This target is a cyclophilin-like domain-containing protein from Gammaproteobacteria, and the sequence shown may be only one domain of it. The binder is a nanobody, a single antibody domain that meets its target mainly through three loops, CDR1, CDR2 and CDR3. No laboratory measurements stand behind what follows: the structures and the effects on binding are all computed predictions.

Target sequence: MKSLSMAGTLRRLCFVLAVQGSVGSVMAQAESSSTKEDAVNTETEIILDIDGSIVHVSLEDSAATRDFLAQLPLTLSFGDYHGIEKVSDLPSRLSTEGAPAGFDPQVGSFTYYAPWGNLAIFYRDFGYSRSLVNLGTVTSGLEHLSQSDSFTATISVAR

Starting nanobody: QVQLQESGGGLVQPGGSLRLSCAASGRIDSSTVLGWFRQAPGKGREFVASISWSIDYTDYTDSVKGRFTISRDNAKNTMYLQMNNLKPEDTATYYCARVSPYLSPDGGTGADHWGQGTQVTVSS

Modelled complex:
Amino acid sequence: MKSLSMAGTLRRLCFVLAVQGSVGSVMAQAESSSTKEDAVNTETEIILDIDGSIVHVSLEDSAATRDFLAQLPLTLSFGDYHGIEKVSDLPSRLSTEGAPAGFDPQVGSFTYYAPWGNLAIFYRDFGYSRSLVNLGTVTSGLEHLSQSDSFTATISVAR
Amino acid sequence: QVQLQESGGGLVQPGGSLRLSCAASGRIDSSTVLGWFRQAPGKGREFVASISWSIDYTDYTDSVKGRFTISRDNAKNTMYLQMNNLKPEDTATYYCARVSPYLSPDGGTGADHWGQGTQVTVSS
Repeated sequence: MKSLSMAGTLRRLCFVLAVQGSVGSVMAQAESSSTKEDAVNTETEIILDIDGSIVHVSLEDSAATRDFLAQLPLTLSFGDYHGIEKVSDLPSRLSTEGAPAGFDPQVGSFTYYAPWGNLAIFYRDFGYSRSLVNLGTVTSGLEHLSQSDSFTATISVAR
Repeated sequence: QVQLQESGGGLVQPGGSLRLSCAASGRIDSSTVLGWFRQAPGKGREFVASISWSIDYTDYTDSVKGRFTISRDNAKNTMYLQMNNLKPEDTATYYCARVSPYLSPDGGTGADHWGQGTQVTVSS
């Protein structure tokens, strides 16, 4: 595993995609009636509240994320796993219908490891893992995930 | 440590069926995920199917979906692979192994504690 230049290439790509997608969709729609266009552009945003420190996460639209959202709000205890990610078991499994066979997480990836039934939030790069399901990406507050070995977070929909 | 031993391989005609067994001993618990992998001559090992030892989770590579079924019997500490409608391209040595996301992030199969393998040959 090569911890490649995390030197902002991934971050710049994420910022660029989010900004351009939002602008394009808004300009294409004439009026308020296009709420489904807004939902597509913004994705579903959630927050993790760690004793007042807020982590923002943008979720993709998938069978897995719809199952995850149906469980919110949740208060979960997260532990550290190998200095790479924070993990917490979910009360209910997520559907993996339509998910690719695996995923290569990046710093900030918000994921689900189906064989163990847990969330996995990466704060360091790792390699491709079969059965790892991408749910979305941390958009701000990533530093709050690596402050301690463990924490409790209340997870809720931001909007 | 988990220790794994495969059995049930053999020679079969195209369209036939075989059932592989993987006997597990040693440490096996609720976090254990076991899988089947196969290696054709001159190729690397490839994932076939996996099953969680504690929860209702199975996974299959696309080329075997609908034809292969992975299952387990926790009382016998045994995992199975029912292989139906076998094709010549299924010919390989089949291995069982423990699956983990942290065992082979870039260059491996994501598995360790390999069994010795059992040969499956599909030939007319």

Residues are numbered sequentially along each chain as shown, not by an antibody numbering scheme.

The site on the target combines strand residues, among them Tyr81, Glu85 and Tyr113, with loop residues such as Ala114, Pro115, Trp116 and Phe126. It is largely aromatic and greasy, but it also carries charge: acidic Glu85, and basic Arg93 and Arg130. In the starting model, the nanobody's CDR1 reaches Pro115 and Trp116. Its CDR2 spans Arg93, Pro115 and Arg130, with binder Asp59 forming a salt bridge to Arg130. Its CDR3 places Tyr102 against Tyr81, His82, Glu85 and Phe126. Each round below mutates the best design so far, the incumbent, and a mutant replaces it only if it is predicted to bind more tightly.

The first round tests D56K + Y102H. In CDR2, binder Asp56 uses its backbone to hydrogen-bond target Arg93. In CDR3, binder Tyr102 packs against Tyr81, His82, Glu85 and Phe126 and also hydrogen-bonds Glu85. The pair is expected to reduce affinity, so the starting design stays the incumbent. The model gives no trustworthy placement for either new residue. One plausible factor is that Lys56 brings positive charge close to Arg93, but the two mutations are not separated.

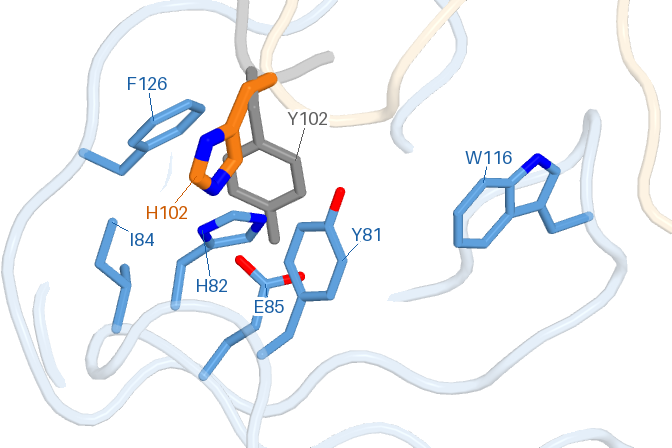
Y102H in close-up, with the old side chain gray, the new one orange and target residues including Tyr81, Glu85 and Phe126 in blue. Here and below, any dashes link polar atoms that lie close in one sampled model; the text counts only contacts that most of the models share.

Next comes S54K, also in CDR2, where binder Ser54 has no steady contact with the target. The mutant is predicted to bind more tightly and becomes the incumbent. Lys54 forms a salt bridge with target Asp89, while binder Pro101 loses its packing on Trp116. The likely reason for the gain is the pairing of opposite charges at a position that was previously idle.

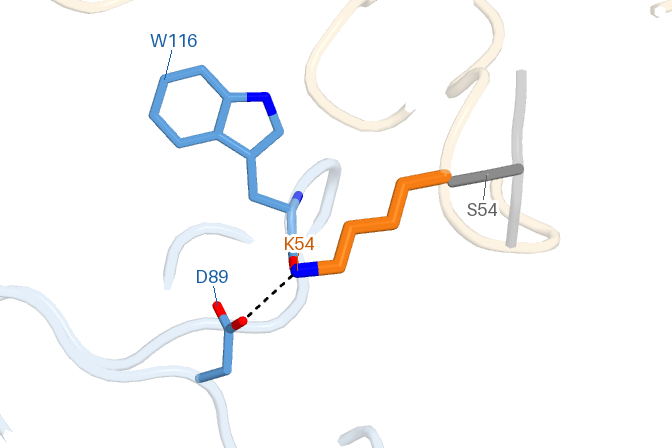
S54K beside target residues Asp89 and Trp116.

The third round combines S52E + P101I. Binder Ser52, in CDR2, packs on target Pro115 and hydrogen-bonds its backbone through the serine side chain. Binder Pro101, in CDR3, packs on Tyr113 and makes a backbone hydrogen bond to Ser129. Together the mutations are expected to reduce affinity greatly, and the incumbent is kept. Neither new residue is placed reliably, so the contacts do not explain the drop or show which change matters more.

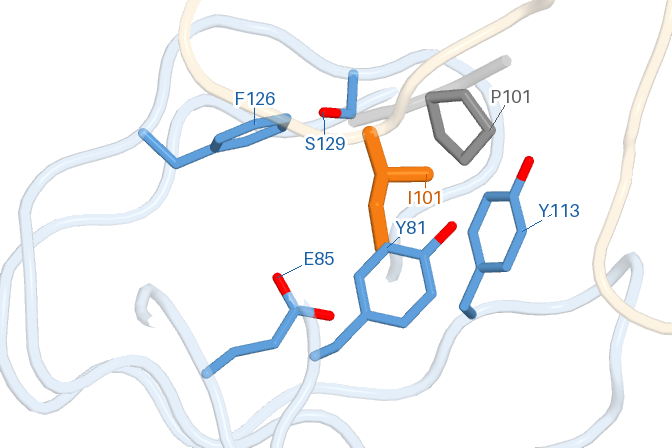
P101I among target residues Tyr81, Glu85, Tyr113, Phe126 and Ser129.

S31T + I55R follows. In CDR1, binder Ser31 hydrogen-bonds target Trp116 through its backbone; in CDR2, binder Ile55 packs on Arg93 and Pro115. This double mutant is predicted to bind far more weakly, and the incumbent stands. Its interface cannot be read with confidence. Arg55 would put a second positive charge near target Arg93, which may contribute.

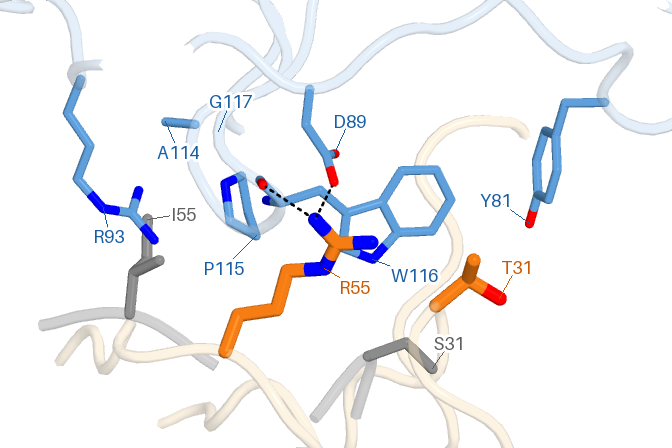
S31T and I55R, with target residues including Arg93, Pro115 and Trp116.

In the fifth round the mutations are D59H + Y102L. Binder Asp59, in CDR2, holds the salt bridge to target Arg130. Tyr102 packs on Tyr81, Glu85, Trp116 and Phe126 and hydrogen-bonds Glu85. A large loss of affinity is expected, and the incumbent does not change. Again the model is unsure where the new side chains sit. Histidine lacks aspartate's negative charge, so the loss of the pairing with Arg130 is a reasonable suspect, though not an isolated one.

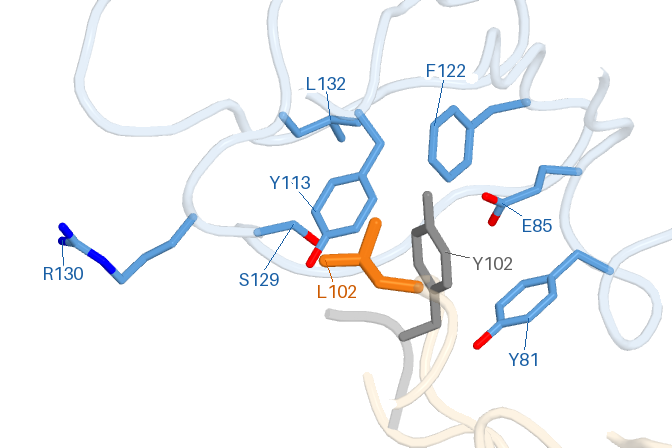
Y102L, with target residues including Tyr81, Glu85, Tyr113 and Arg130.

Y102L returns in the sixth round with a different partner, as Y102L + L103F. The incumbent's Tyr102 has the contacts just described, while its CDR3 neighbor Leu103 only grazes target His82 and Phe126. This time the mutant is predicted to bind about as tightly as the incumbent, which is retained. Leu102 packs on Tyr81, His82 and Phe126 but no longer hydrogen-bonds Glu85; Phe103 finds no steady contact, and binder Pro101 regains packing on Trp116. Leucine's greasy surface may make up for much of what the tyrosine provides, at least alongside Phe103.

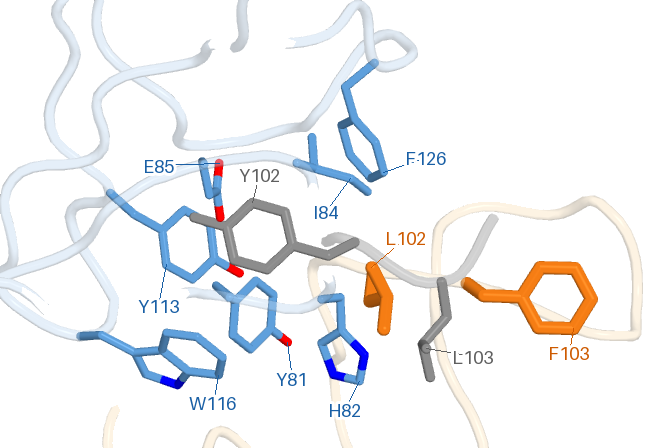
Y102L and L103F near target residues Tyr81, His82, Glu85 and Phe126.

The seventh round is S31L + D56N. Both old residues contact the target through their backbones, Ser31 to Trp116 and Asp56 to Arg93. The double mutant is expected to enhance affinity and becomes the incumbent. Both backbone hydrogen bonds survive, and Leu31 now also packs on Trp116, as do binder Lys54 and Pro101. Binder Tyr60 loses a backbone hydrogen bond to Arg130. The added greasy contact from Leu31 is a likely contributor, but the share due to Asn56 is unknown.

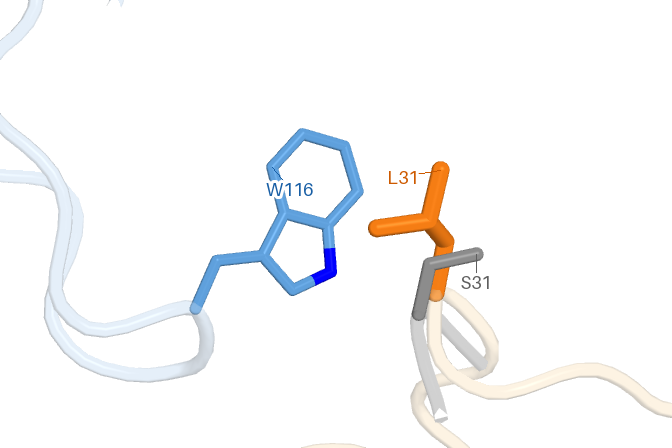
S31L against target residue Trp116.

L31W + D59Y builds on that design. Leu31 packs on target Trp116 and keeps its backbone hydrogen bond there, while Asp59 still pairs with Arg130. The result is predicted to bind much more weakly, leaving the incumbent in place. No dependable pose emerges. Tyrosine, like the histidine tried earlier, cannot supply aspartate's negative charge, although Trp31 could equally be at fault.

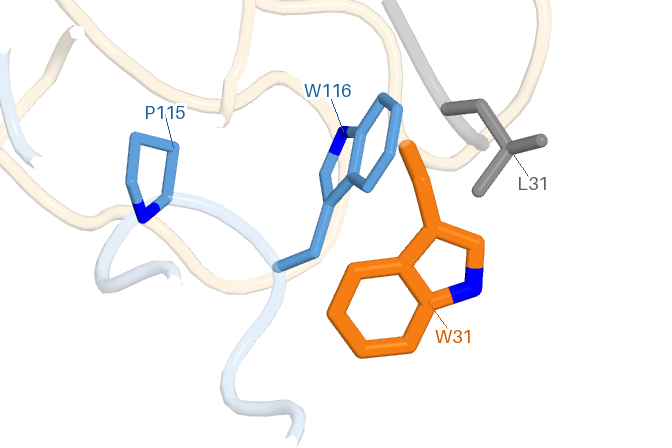
L31W laid onto the earlier design's pose, with target residues Pro115 and Trp116.

The ninth round pairs V33I + S52D. Binder Val33, in CDR1, packs on target Pro115, and Ser52 both packs on Pro115 and hydrogen-bonds its backbone. Affinity is expected to fall sharply, so the incumbent remains. The modelled contacts are too uncertain to assign the loss to either mutation.

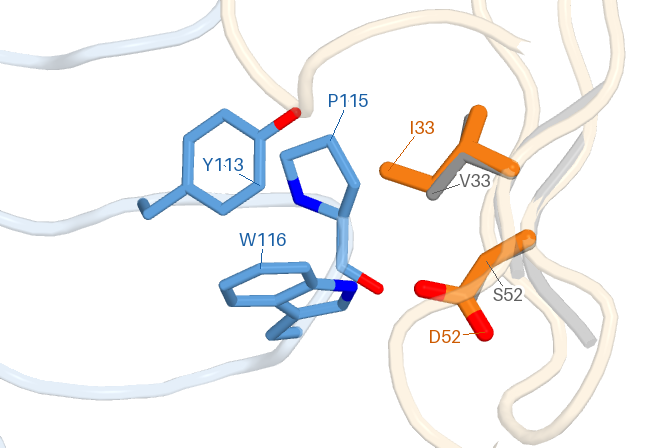
V33I and S52D laid onto the earlier design's pose, with target residues Tyr113, Pro115 and Trp116.

Now I55L + P101R. Ile55 packs on target Arg93, Pro115 and Trp116; Pro101 packs on Tyr113 and Trp116 and makes a backbone hydrogen bond to Ser129. This pair is expected to enhance affinity by a wide margin, and it is the new incumbent. Arg101 forms a salt bridge with Glu85 and packs on Tyr113, Phe126 and Ser129. Leu55 packs on Arg93 and Trp116 and gains a backbone hydrogen bond to Arg93. The binder also shifts: Tyr60 recovers its bond to Arg130, while Val33 loses packing on Pro115, Asn56 its bond to Arg93, and Tyr57 a hydrogen bond to Ser131. The new charge pair with Glu85 probably helps, though Leu55's part is not separated from it.

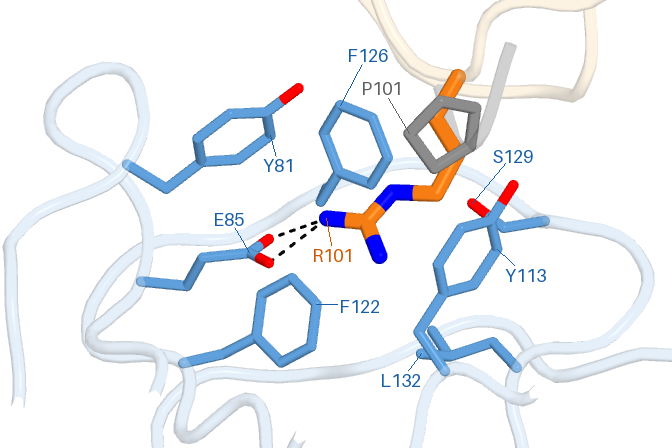
P101R among target residues Tyr81, Glu85, Tyr113, Phe126 and Ser129.

L31H + S52A comes next, replacing a leucine that packs on target Trp116 and the serine that hydrogen-bonds the backbone of Pro115. The mutant is predicted to bind far more weakly, and the incumbent holds its place. His31 keeps both contacts with Trp116, but Ala52 hardly meets Pro115 and has no hydroxyl to bond with. The pose moves, and Lys54 loses its salt bridge to Asp89 and its contacts with Trp116, despite new contacts from Tyr57 and Arg101. Losses at Ser52 and Lys54 fit the result better than anything seen at residue 31.

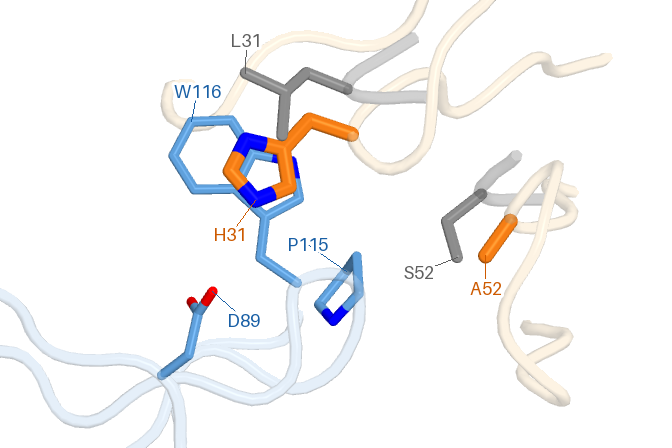
L31H and S52A, with target residues Asp89, Pro115 and Trp116.

The twelfth round tries S52K + Y102V. Ser52 has the same Pro115 contacts, and Tyr102 packs on target Tyr81, His82, Ile84 and Phe126 while hydrogen-bonding Glu85. Another large drop in affinity is expected; the incumbent is unchanged. Lys52 does gain a salt bridge to Asp89 and packing on Trp116, and Val102 still packs on Tyr81, His82 and Phe126. But the Glu85 hydrogen bond goes, the pose shifts, Leu31 loses Trp116 and framework residue Phe47 loses Arg130. An attractive new charge pair evidently does not guarantee a better predicted interface.

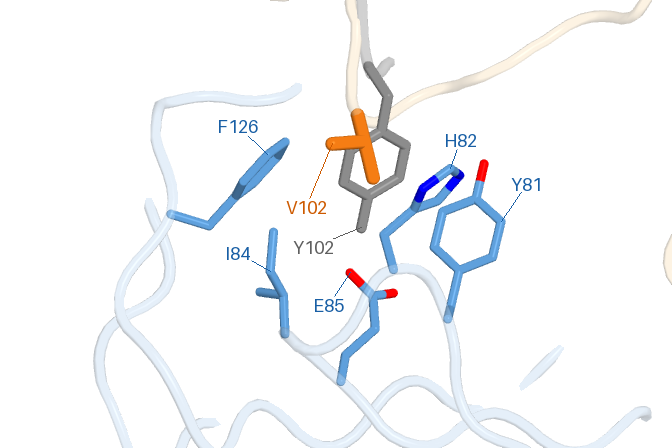
Y102V near target residues Tyr81, His82, Ile84, Glu85 and Phe126.

Y57F is a small, single change: it removes the hydroxyl from a CDR2 tyrosine that packs on target Ala114 and Pro115. The mutant is predicted to bind with essentially unchanged affinity, and the incumbent is kept. Phe57 packs on the same two residues, though the pose shifts somewhat. This suits the incumbent's model, in which the hydroxyl has no listed hydrogen bond to lose.

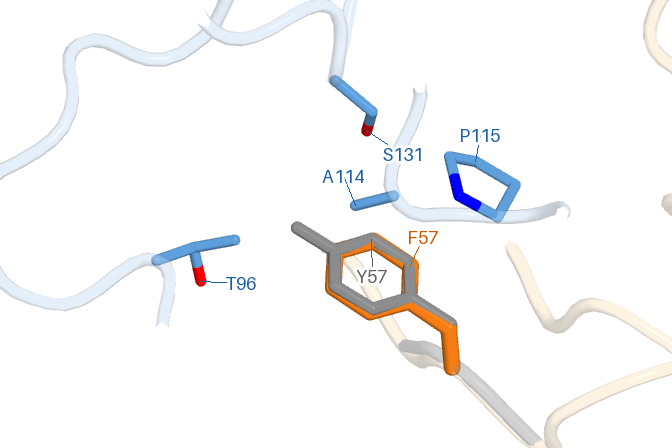
Y57F beside target residues Thr96, Ala114, Pro115 and Ser131.

With S52Q + G108L, Ser52 is again replaced, together with CDR3 Gly108, which only lightly touches target Phe126, Gly127, Tyr128 and Ser129. Predicted affinity is greatly reduced, and the incumbent stays. Neither replacement has a reliable placement, so the contacts leave the cause open.

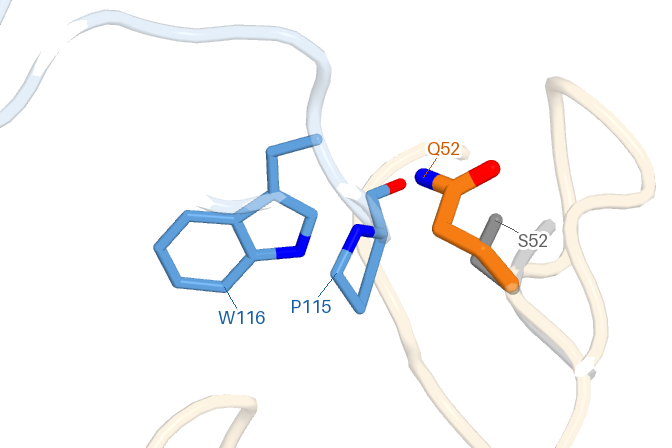
S52Q laid onto the earlier design's pose, with target residues Pro115 and Trp116.

V33I now appears alone. In the incumbent, Val33 makes only marginal contact with target Pro115 and Trp116. The mutant is expected to enhance affinity and takes over as the incumbent. Ile33 packs on Tyr113, Pro115 and Trp116, with a shift in the pose. Its slightly larger greasy side chain probably fills this contact better.

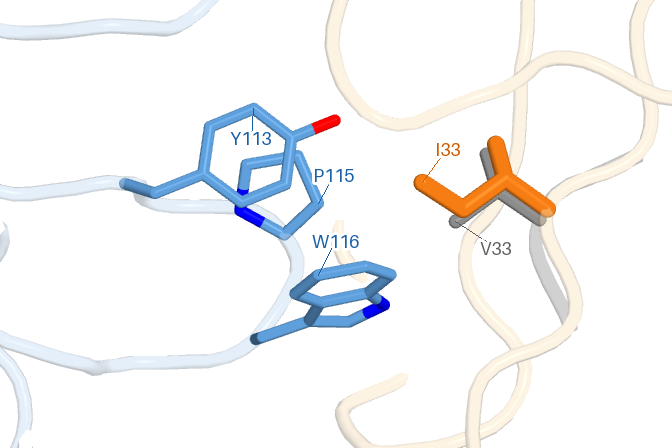
V33I against target residues Tyr113, Pro115 and Trp116.

S52M, too, is a single mutation. It replaces the serine whose side chain hydrogen-bonds the backbone of target Pro115. The mutant is predicted to bind far more weakly, so the incumbent survives. Met52 cannot be placed with confidence, but methionine is bulkier than serine and has no hydroxyl, which may explain the loss.

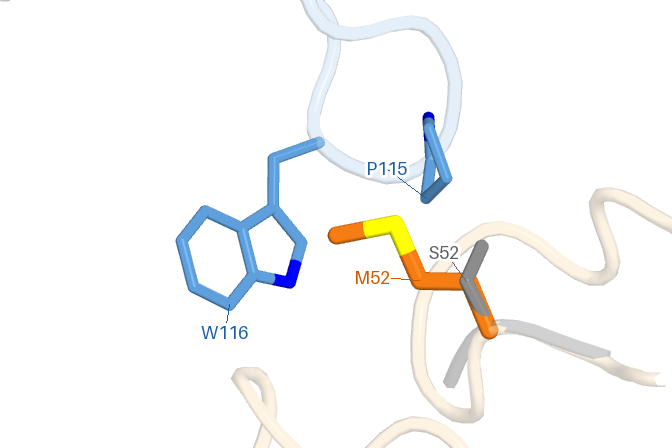
S52M laid onto the earlier design's pose, with target residues Pro115 and Trp116.

The overall best design is therefore the one reached with V33I. It carries S31L + V33I + S54K + I55L + D56N + P101R and is predicted to bind far more tightly than the starting nanobody.

Final nanobody: QVQLQESGGGLVQPGGSLRLSCAASGRIDSLTILGWFRQAPGKGREFVASISWKLNYTDYTDSVKGRFTISRDNAKNTMYLQMNNLKPEDTATYYCARVSRYLSPDGGTGADHWGQGTQVTVSS

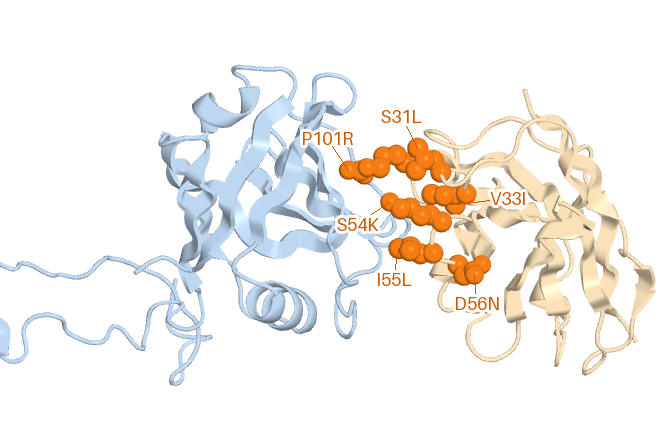
The whole final complex, with the target pale blue, the binder pale orange and the side chains that differ from the start shown as orange spheres.

What does this target want from a binder? Around its Pro115 and Trp116, the predictions favor mid-sized greasy side chains: leucine at binder positions 31 and 55, and isoleucine at 33. Only the isoleucine is supported by a single mutation; arginine at 55 fails, but in a pair.

Position 52 calls for a small side chain with a hydroxyl. Glutamate, aspartate, alanine, lysine, glutamine and methionine all accompany large predicted losses there, and methionine does so alone.

Charge should be matched to the target's own. Lysine at 54 suits Asp89, and this gain is isolated. Arginine at 101 appears to suit Glu85, though it arrives with Leu55. Aspartate at 59 faces Arg130, and both replacements, histidine and tyrosine, come in pairs that fare much worse, so keeping it is the cautious choice.

At 102, tyrosine is the safe option: it covers Tyr81, His82 and Phe126 and reaches Glu85. Leucine is tolerated alongside Phe103, while histidine and valine appear only in losing pairs. Position 57 needs the aromatic ring more clearly than the hydroxyl.

The main things to avoid, then, are disturbing Ser52, giving up Asp59's negative charge and adding positive charge beside Arg93.